This site poses a problem of mixed chemistry: arginines, lysines and glutamates surround leucines, phenylalanines and loop backbone, so a binder must cover greasy surface while satisfying nearby charges and hydrogen-bonding groups. The target is a bacterial RelE/ParE family toxin from a type II toxin-antitoxin system, and the binder is a nanobody. All structures and effects here are computed predictions and may not reflect real binding.

Target: MRIFKTKDFDKDASGNGVPDNALVEAARRAEAGLLDAELGKFLIKQRIARTRSGRSRGFRAIAVFRKNDLAVFVHLFGKNEKSSLSPAEEGTFREAAKIIAALPQDKIAALVAAGEWIEVEQ

Starting nanobody: QVQLVETGGGLVQAGGSLRLSCVASGGTSSISAVGWFRQAPGKERDFVAGINFIRGVLYYQDSVKGRFTISRDNAKNTVYLQMNSLKPEDTAVYYCKAVLLSRSRSPRHPSVWGRGTLVTVSS

Structure prediction before any mutation:
Amino acid sequence: MRIFKTKDFDKDASGNGVPDNALVEAARRAEAGLLDAELGKFLIKQRIARTRSGRSRGFRAIAVFRKNDLAVFVHLFGKNEKSSLSPAEEGTFREAAKIIAALPQDKIAALVAAGEWIEVEQ
Amino acid sequence: QVQLVETGGGLVQAGGSLRLSCVASGGTSSISAVGWFRQAPGKERDFVAGINFIRGVLYYQDSVKGRFTISRDNAKNTVYLQMNSLKPEDTAVYYCKAVLLSRSRSPRHPSVWGRGTLVTVSS
């Protein structure tokens, strides 16, 4: 399975100290079918483990997900934010997830080359 | 069809221990992973611990690491959750979920939930 962050997600993750290995763990749990929440056919909400310091609860994130293939992290909930989407937001993410899940490899490669997506090393 | 039954819930004082069992029946060779989830009153169902049978990997929510242990007994088709050093915030209905291996083109693995078992931790 390949794992990506959007540019916006990467900015938010960096600003909150969310390392790539926490994203890998969350994606591997999802690949095993151990999903925290299913928001649509290609859309999940997944808990991101915090650092080993142990002092605050972990983050939650929205990802486009297709088993054995693809995880794209697209939204990170802030510590002060409610970790749920409005119906309108959920609809928007669900439609985007359909588009993302249908992207051919050359389009994915173009997104990475343009810096819009960042591939996460496993 | 795969069916799951959770047992071992009950009332326990803070600092105590409980062992939950998730007993699987019907077509159990298709199970690729089992997870424990919990739901406290008024809250969303939350992941607790899981075992991936294919990779042999264990997963734990941060708040339960070092206190909870997930294990498997294949001969009994049972997955256990040993819960030590229980706290009042562990009070919830605990559910097991079995993930079924599927060769279909579906974006998700099919899964089955148990009925749940109540754990109450008093202070």

Numbering is sequential along each chain, with no antibody scheme. In the starting design, our first lead, framework E44 and D46 form salt bridges with target K45, R47 and R60, while F47 and CDR2's Y59 rest on target R29 and L34. CDR3 runs past target K41, F42 and K67.

## Mutant 1

Following V34F/R55L, predicted binding is greatly reduced. V34 in CDR1 only grazes target L34, and R55 in CDR2 has no steady partner, yet the mutant finds no reliable pose. The old contacts do not explain this.

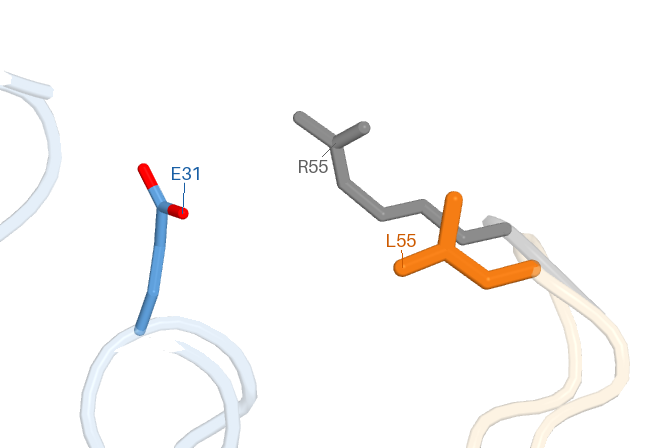
R55L near target E31, with the old side chain gray, the new one orange and target residues blue. Dashes in these pictures mark polar contacts in a single prediction; the description keeps to bonds found in a majority of the models.

## Mutant 2

As a variant of the current lead, Y59R/S102P/R108L is a far weaker predicted binder, with no dependable placement. Y59R puts positive charge where a ring lay against target R29, and leucine cannot reproduce R108's hydrogen bonds to the target backbone at G40, K41 and L43. Proline may also constrain CDR3.

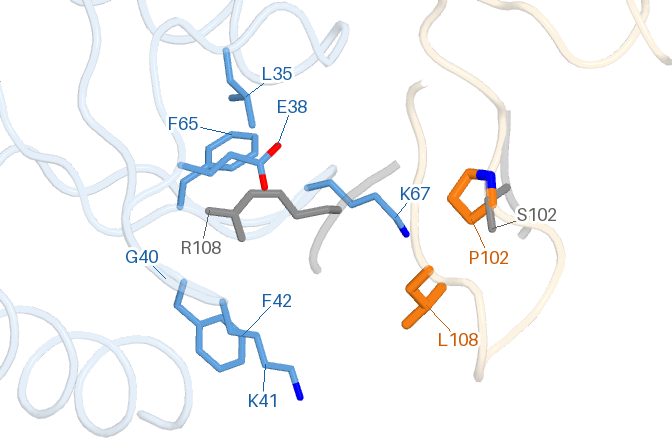
R108L and S102P, laid onto the earlier pose, near target L35, E38, K41 and K67.

## Mutant 3

Once K97L/V99N/R108L is introduced, the nanobody is predicted to bind much more weakly and docks uncertainly. In the lead, CDR3's K97 hydrogen-bonds to the backbone of target G33, and V99 sits against that glycine. Swapping their polar and nonpolar characters may spoil the fit, though R108L could also be responsible.

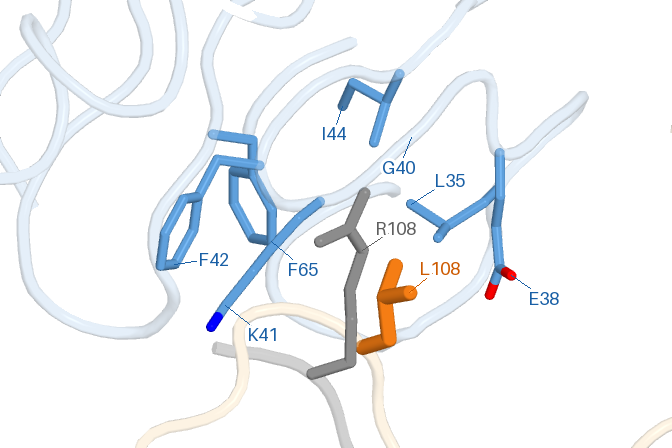
R108L beside target L35, E38, I44 and F65.

## Mutant 4

Think of R55K/R108N as roughly neutral for predicted binding. N108 gives up target L35 and the backbone hydrogen bonds but bonds to target E38, while K55 merely brushes target E31. Hydrogen bonds to target K67 pass from S104 and S106 to R105. Gains and losses seem to cancel, and the lead stays.

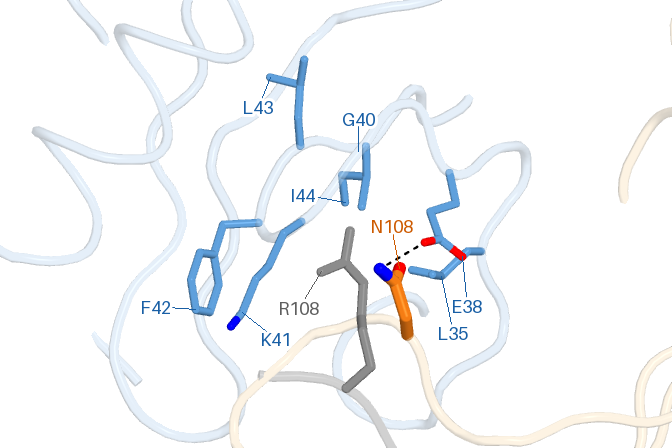
R108N beside target L35, E38 and G40.

## Mutant 5

With V34R/S106G, predicted binding goes up. R34 grazes target L34 just as valine did, and G106 loses a backbone hydrogen bond to target K67, so direct contacts offer no explanation. Glycine may let CDR3 resettle: R108 now lies against target E38 and K41, and elsewhere Y59 reaches target E25. Both changes enter the current lead.

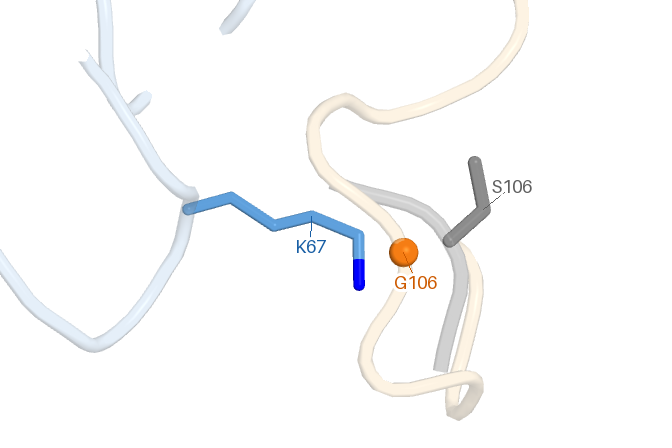
S106G beside target K67.

## Mutant 6

Following Y59I/S104D/R105W/H109W, expected binding falls sharply, and no credible pose emerges. Isoleucine replaces the ring covering target E25, R29 and L34. The other changes all border target K67, where two tryptophans may be too bulky. Their effects cannot be separated.

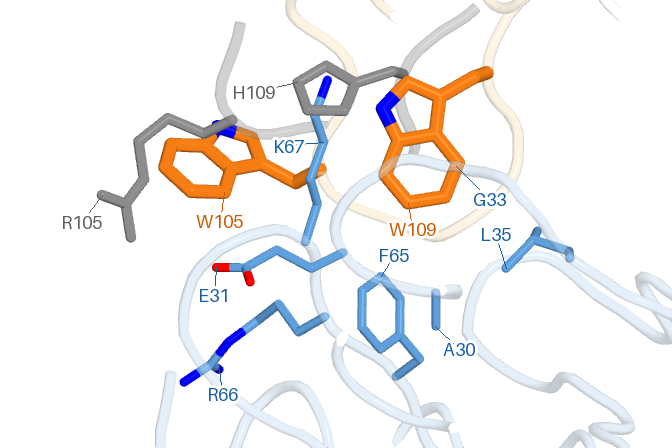
H109W and R105W near target E31, F65, R66 and K67.

## Mutant 7

Relative to the current lead, Y59H/P107A is a much weaker binder in the model. H59 hydrogen-bonds to target E25 and touches R28 and R29, but leaves target L34. A107 keeps target F42 and loses K41. Reduced nonpolar cover, perhaps with a looser CDR3, plausibly outweighs the new bond.

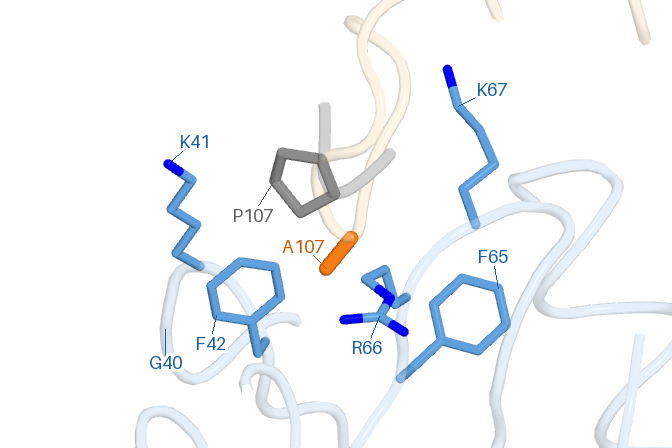
P107A beside target K41 and F42.

## Mutant 8

Once N52Q/Y59W/G106T/R108Y is introduced, the nanobody becomes a tighter predicted binder. W59 spreads across target E25, R28, R29, A32 and L34. Y108 gives up arginine's salt bridge to target E38, but adds I44 to its contacts with L35, E38 and F65 and hydrogen-bonds to the backbone of G40 and L43. Both rings offer broad nonpolar faces with a hydrogen-bond donor, which likely suits this mixed surface.

T106 restores a backbone bond to target K67, and Q52 touches target A32 as asparagine did. No change is tested alone, and all four carry forward.

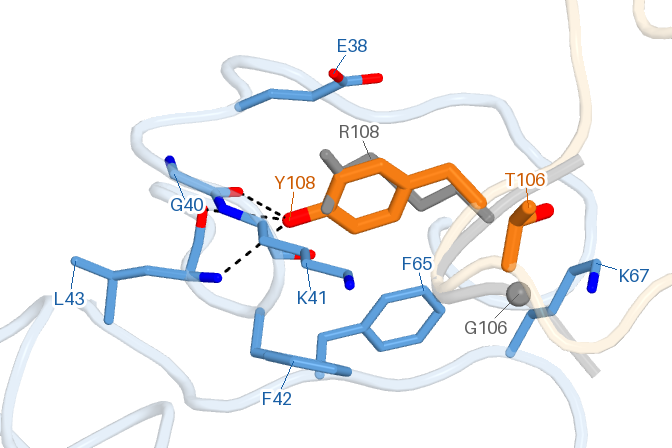
R108Y and G106T among target E38, G40, L43, F65 and K67.

## Mutant 9

Think of V99L/S104N/T106I/P107T as a major downgrade to predicted binding, leaving no trustworthy pose. In the lead, S104, T106 and P107 hydrogen-bond to target K67 through their backbones, so new side chains may act by reshaping the loop. Leucine may also crowd target G33.

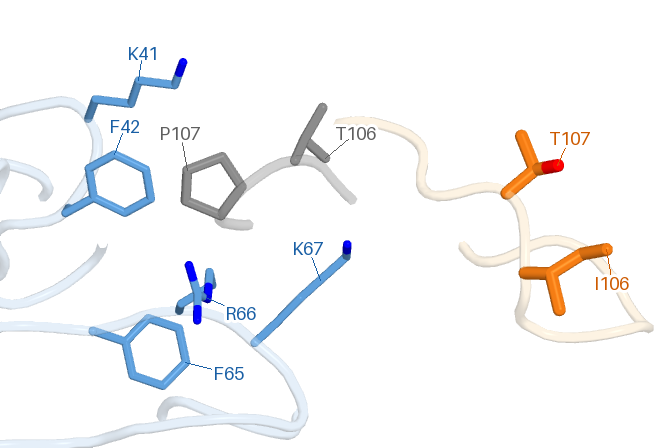
P107T and T106I, laid onto the earlier pose, near target K41, F42 and K67.

## Mutant 10

With A33G/T106S/Y108M/H109D, modelled binding goes down. M108 fits the target's hydrophobic patch but lacks tyrosine's hydrogen bonds. D109 gains a salt bridge to target K67, while positions 104 and 106 lose their backbone bonds to it, and G33 in CDR1 loses a faint contact. The salt bridge apparently does not cover these losses.

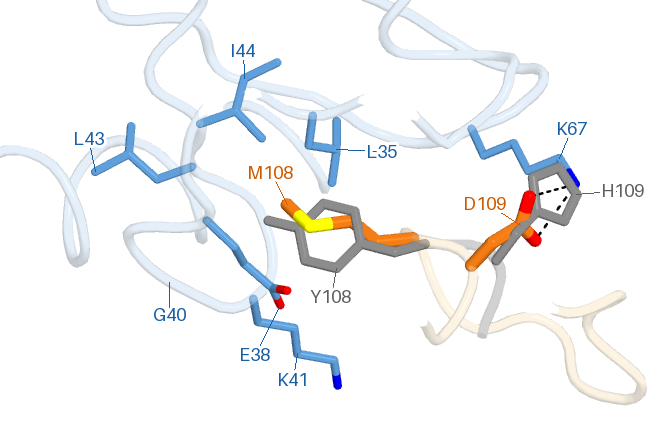
Y108M and H109D near target L35, E38, I44 and K67.

## Mutant 11

Following W59Y/T106S/Y108N/P110D, predicted binding is strongly reduced. Y59 misses target E25 and A32. N108 and S106 both hydrogen-bond to target E38, but position 108 leaves target L35, I44 and F65, and backbone bonds to target K67 disappear. D110, like proline, has no steady partner. Asparagine was tolerated in mutant 4, but here it replaces a well-seated ring.

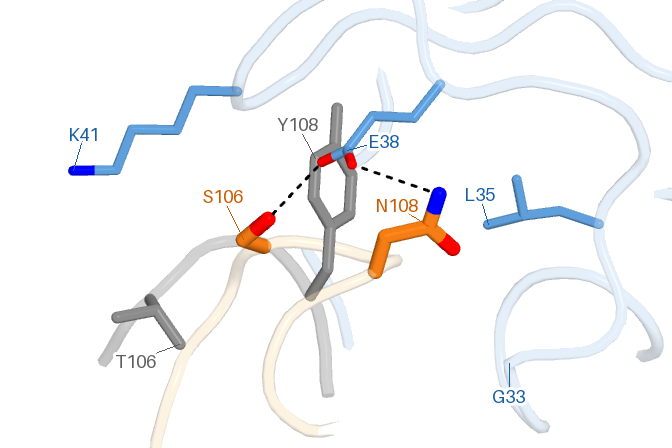
Y108N and T106S near target L35, E38 and K41, with the old binder laid onto the new pose.

## Mutant 12

As a variant of the current lead, W59G/S104A/P107L/Y108E is expected to bind far less well, and its placement is unresolved. It removes both aromatic side chains and the proline resting on target K41 and F42. E108 would also bring negative charge toward target E38.

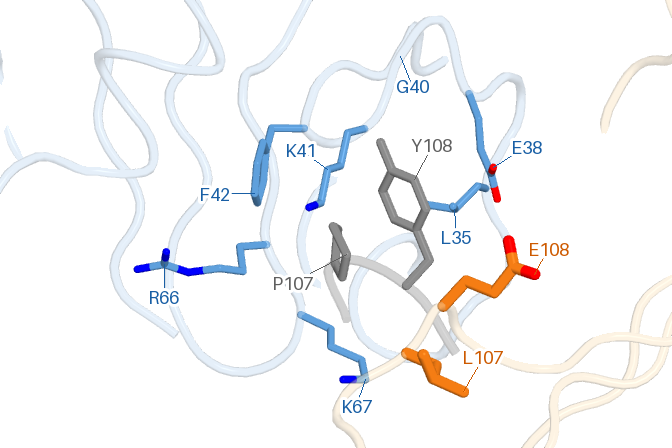
Y108E and P107L, laid onto the earlier pose, near target E38, K41 and F42.

## Mutant 13

Once R34V/R103S/S104D is introduced, the nanobody is predicted to bind more tightly. D104 keeps its backbone bond to target K67 and adds a salt bridge. S103 only skims target N68, but dropping an arginine near target R66 and K67 may ease repulsion. S102 and R105 gain backbone bonds to target N68 and R66, respectively.

V34 again barely meets target L34, so arginine is not required there. S104D also appeared in mutant 6, suggesting that its companions matter. This becomes the current lead.

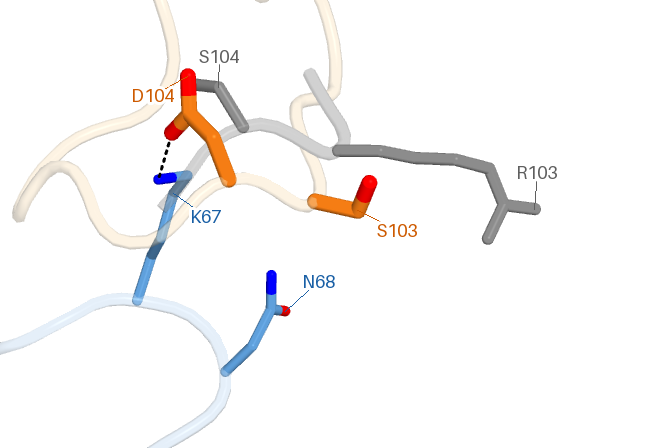
S104D and R103S beside target K67 and N68.

## Mutant 14

Think of V99H/S102E/P107I/H109R as a steep downgrade to computed binding, with no settled pose. H109 was hydrogen-bonded to the backbone of target E31 and lay against K67, which could repel an arginine. The other changes disturb positions touching target G33, N68, K41 and F42.

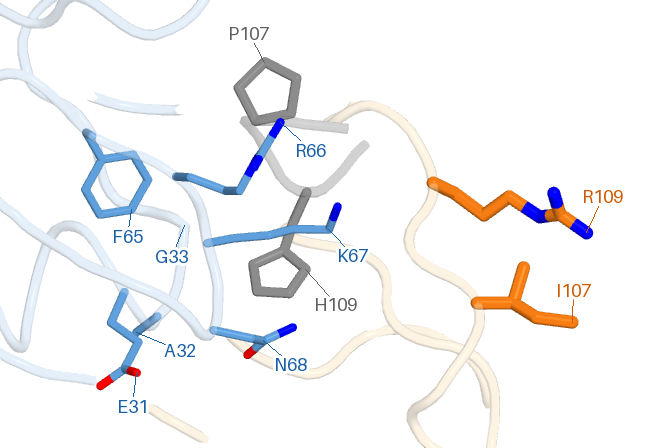
H109R and P107I, laid onto the earlier pose, near target E31, F65 and K67.

## Mutant 15

With W59Y/S102D/D104S/Y108N, predicted binding drops a long way. The salt bridge to target K67 moves from position 104 to 102, but R105 and P107 lose their backbone bonds to target R66 and K67. Y59 lacks tryptophan's hydrogen bond to target E25, and N108 touches only target E38. Keeping the charge pair seems insufficient without the surrounding fit.

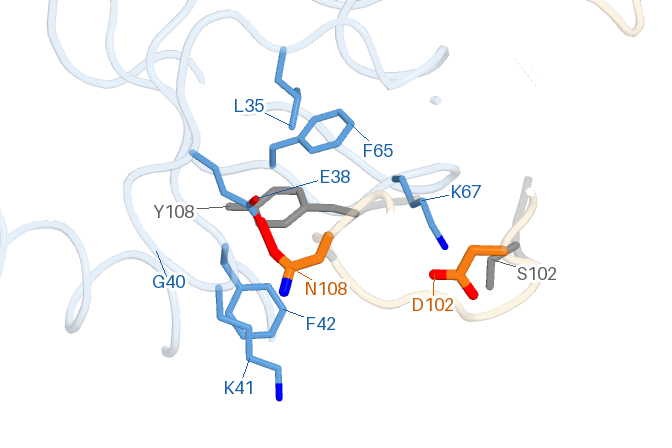
Y108N and S102D near target L35, E38, F65 and K67.

## What the predictions favor

Mutant 13 is the best design overall. It differs from the start by N52Q/Y59W/R103S/S104D/S106T/R108Y, with a confidently modelled interface and far better predicted binding.

Final nanobody: QVQLVETGGGLVQAGGSLRLSCVASGGTSSISAVGWFRQAPGKERDFVAGIQFIRGVLWYQDSVKGRFTISRDNAKNTVYLQMNSLKPEDTAVYYCKAVLLSSDRTPYHPSVWGRGTLVTVSS

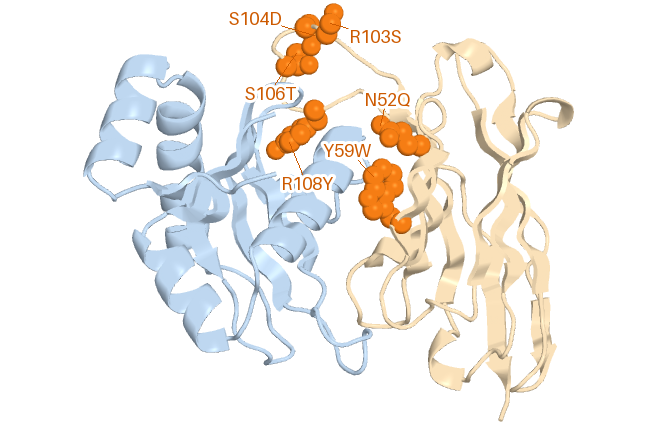
The final complex, with the target pale blue, the binder pale orange and side chains that differ from the start as orange spheres.

The predictions favor large aromatics that can also hydrogen-bond: tryptophan at binder position 59 over target E25, R29, A32 and L34, and tyrosine at 108 against target L35, I44, F65 and nearby backbone. They also favor a CDR3 that bonds through its backbone to target R66, K67 and N68, with aspartate at 104 and threonine at 106 engaging K67. Framework E44 and D46 meet the target's basic residues throughout the leads, and F47 rests on target R29 and L34, though these positions are never varied.

Keep P107, V99 and H109, since every mutant replacing one fares worse, albeit always alongside other changes. Avoid shrinking either aromatic, adding bulk or positive charge beside target K67, or accepting a new salt bridge at the expense of packing and backbone hydrogen bonds.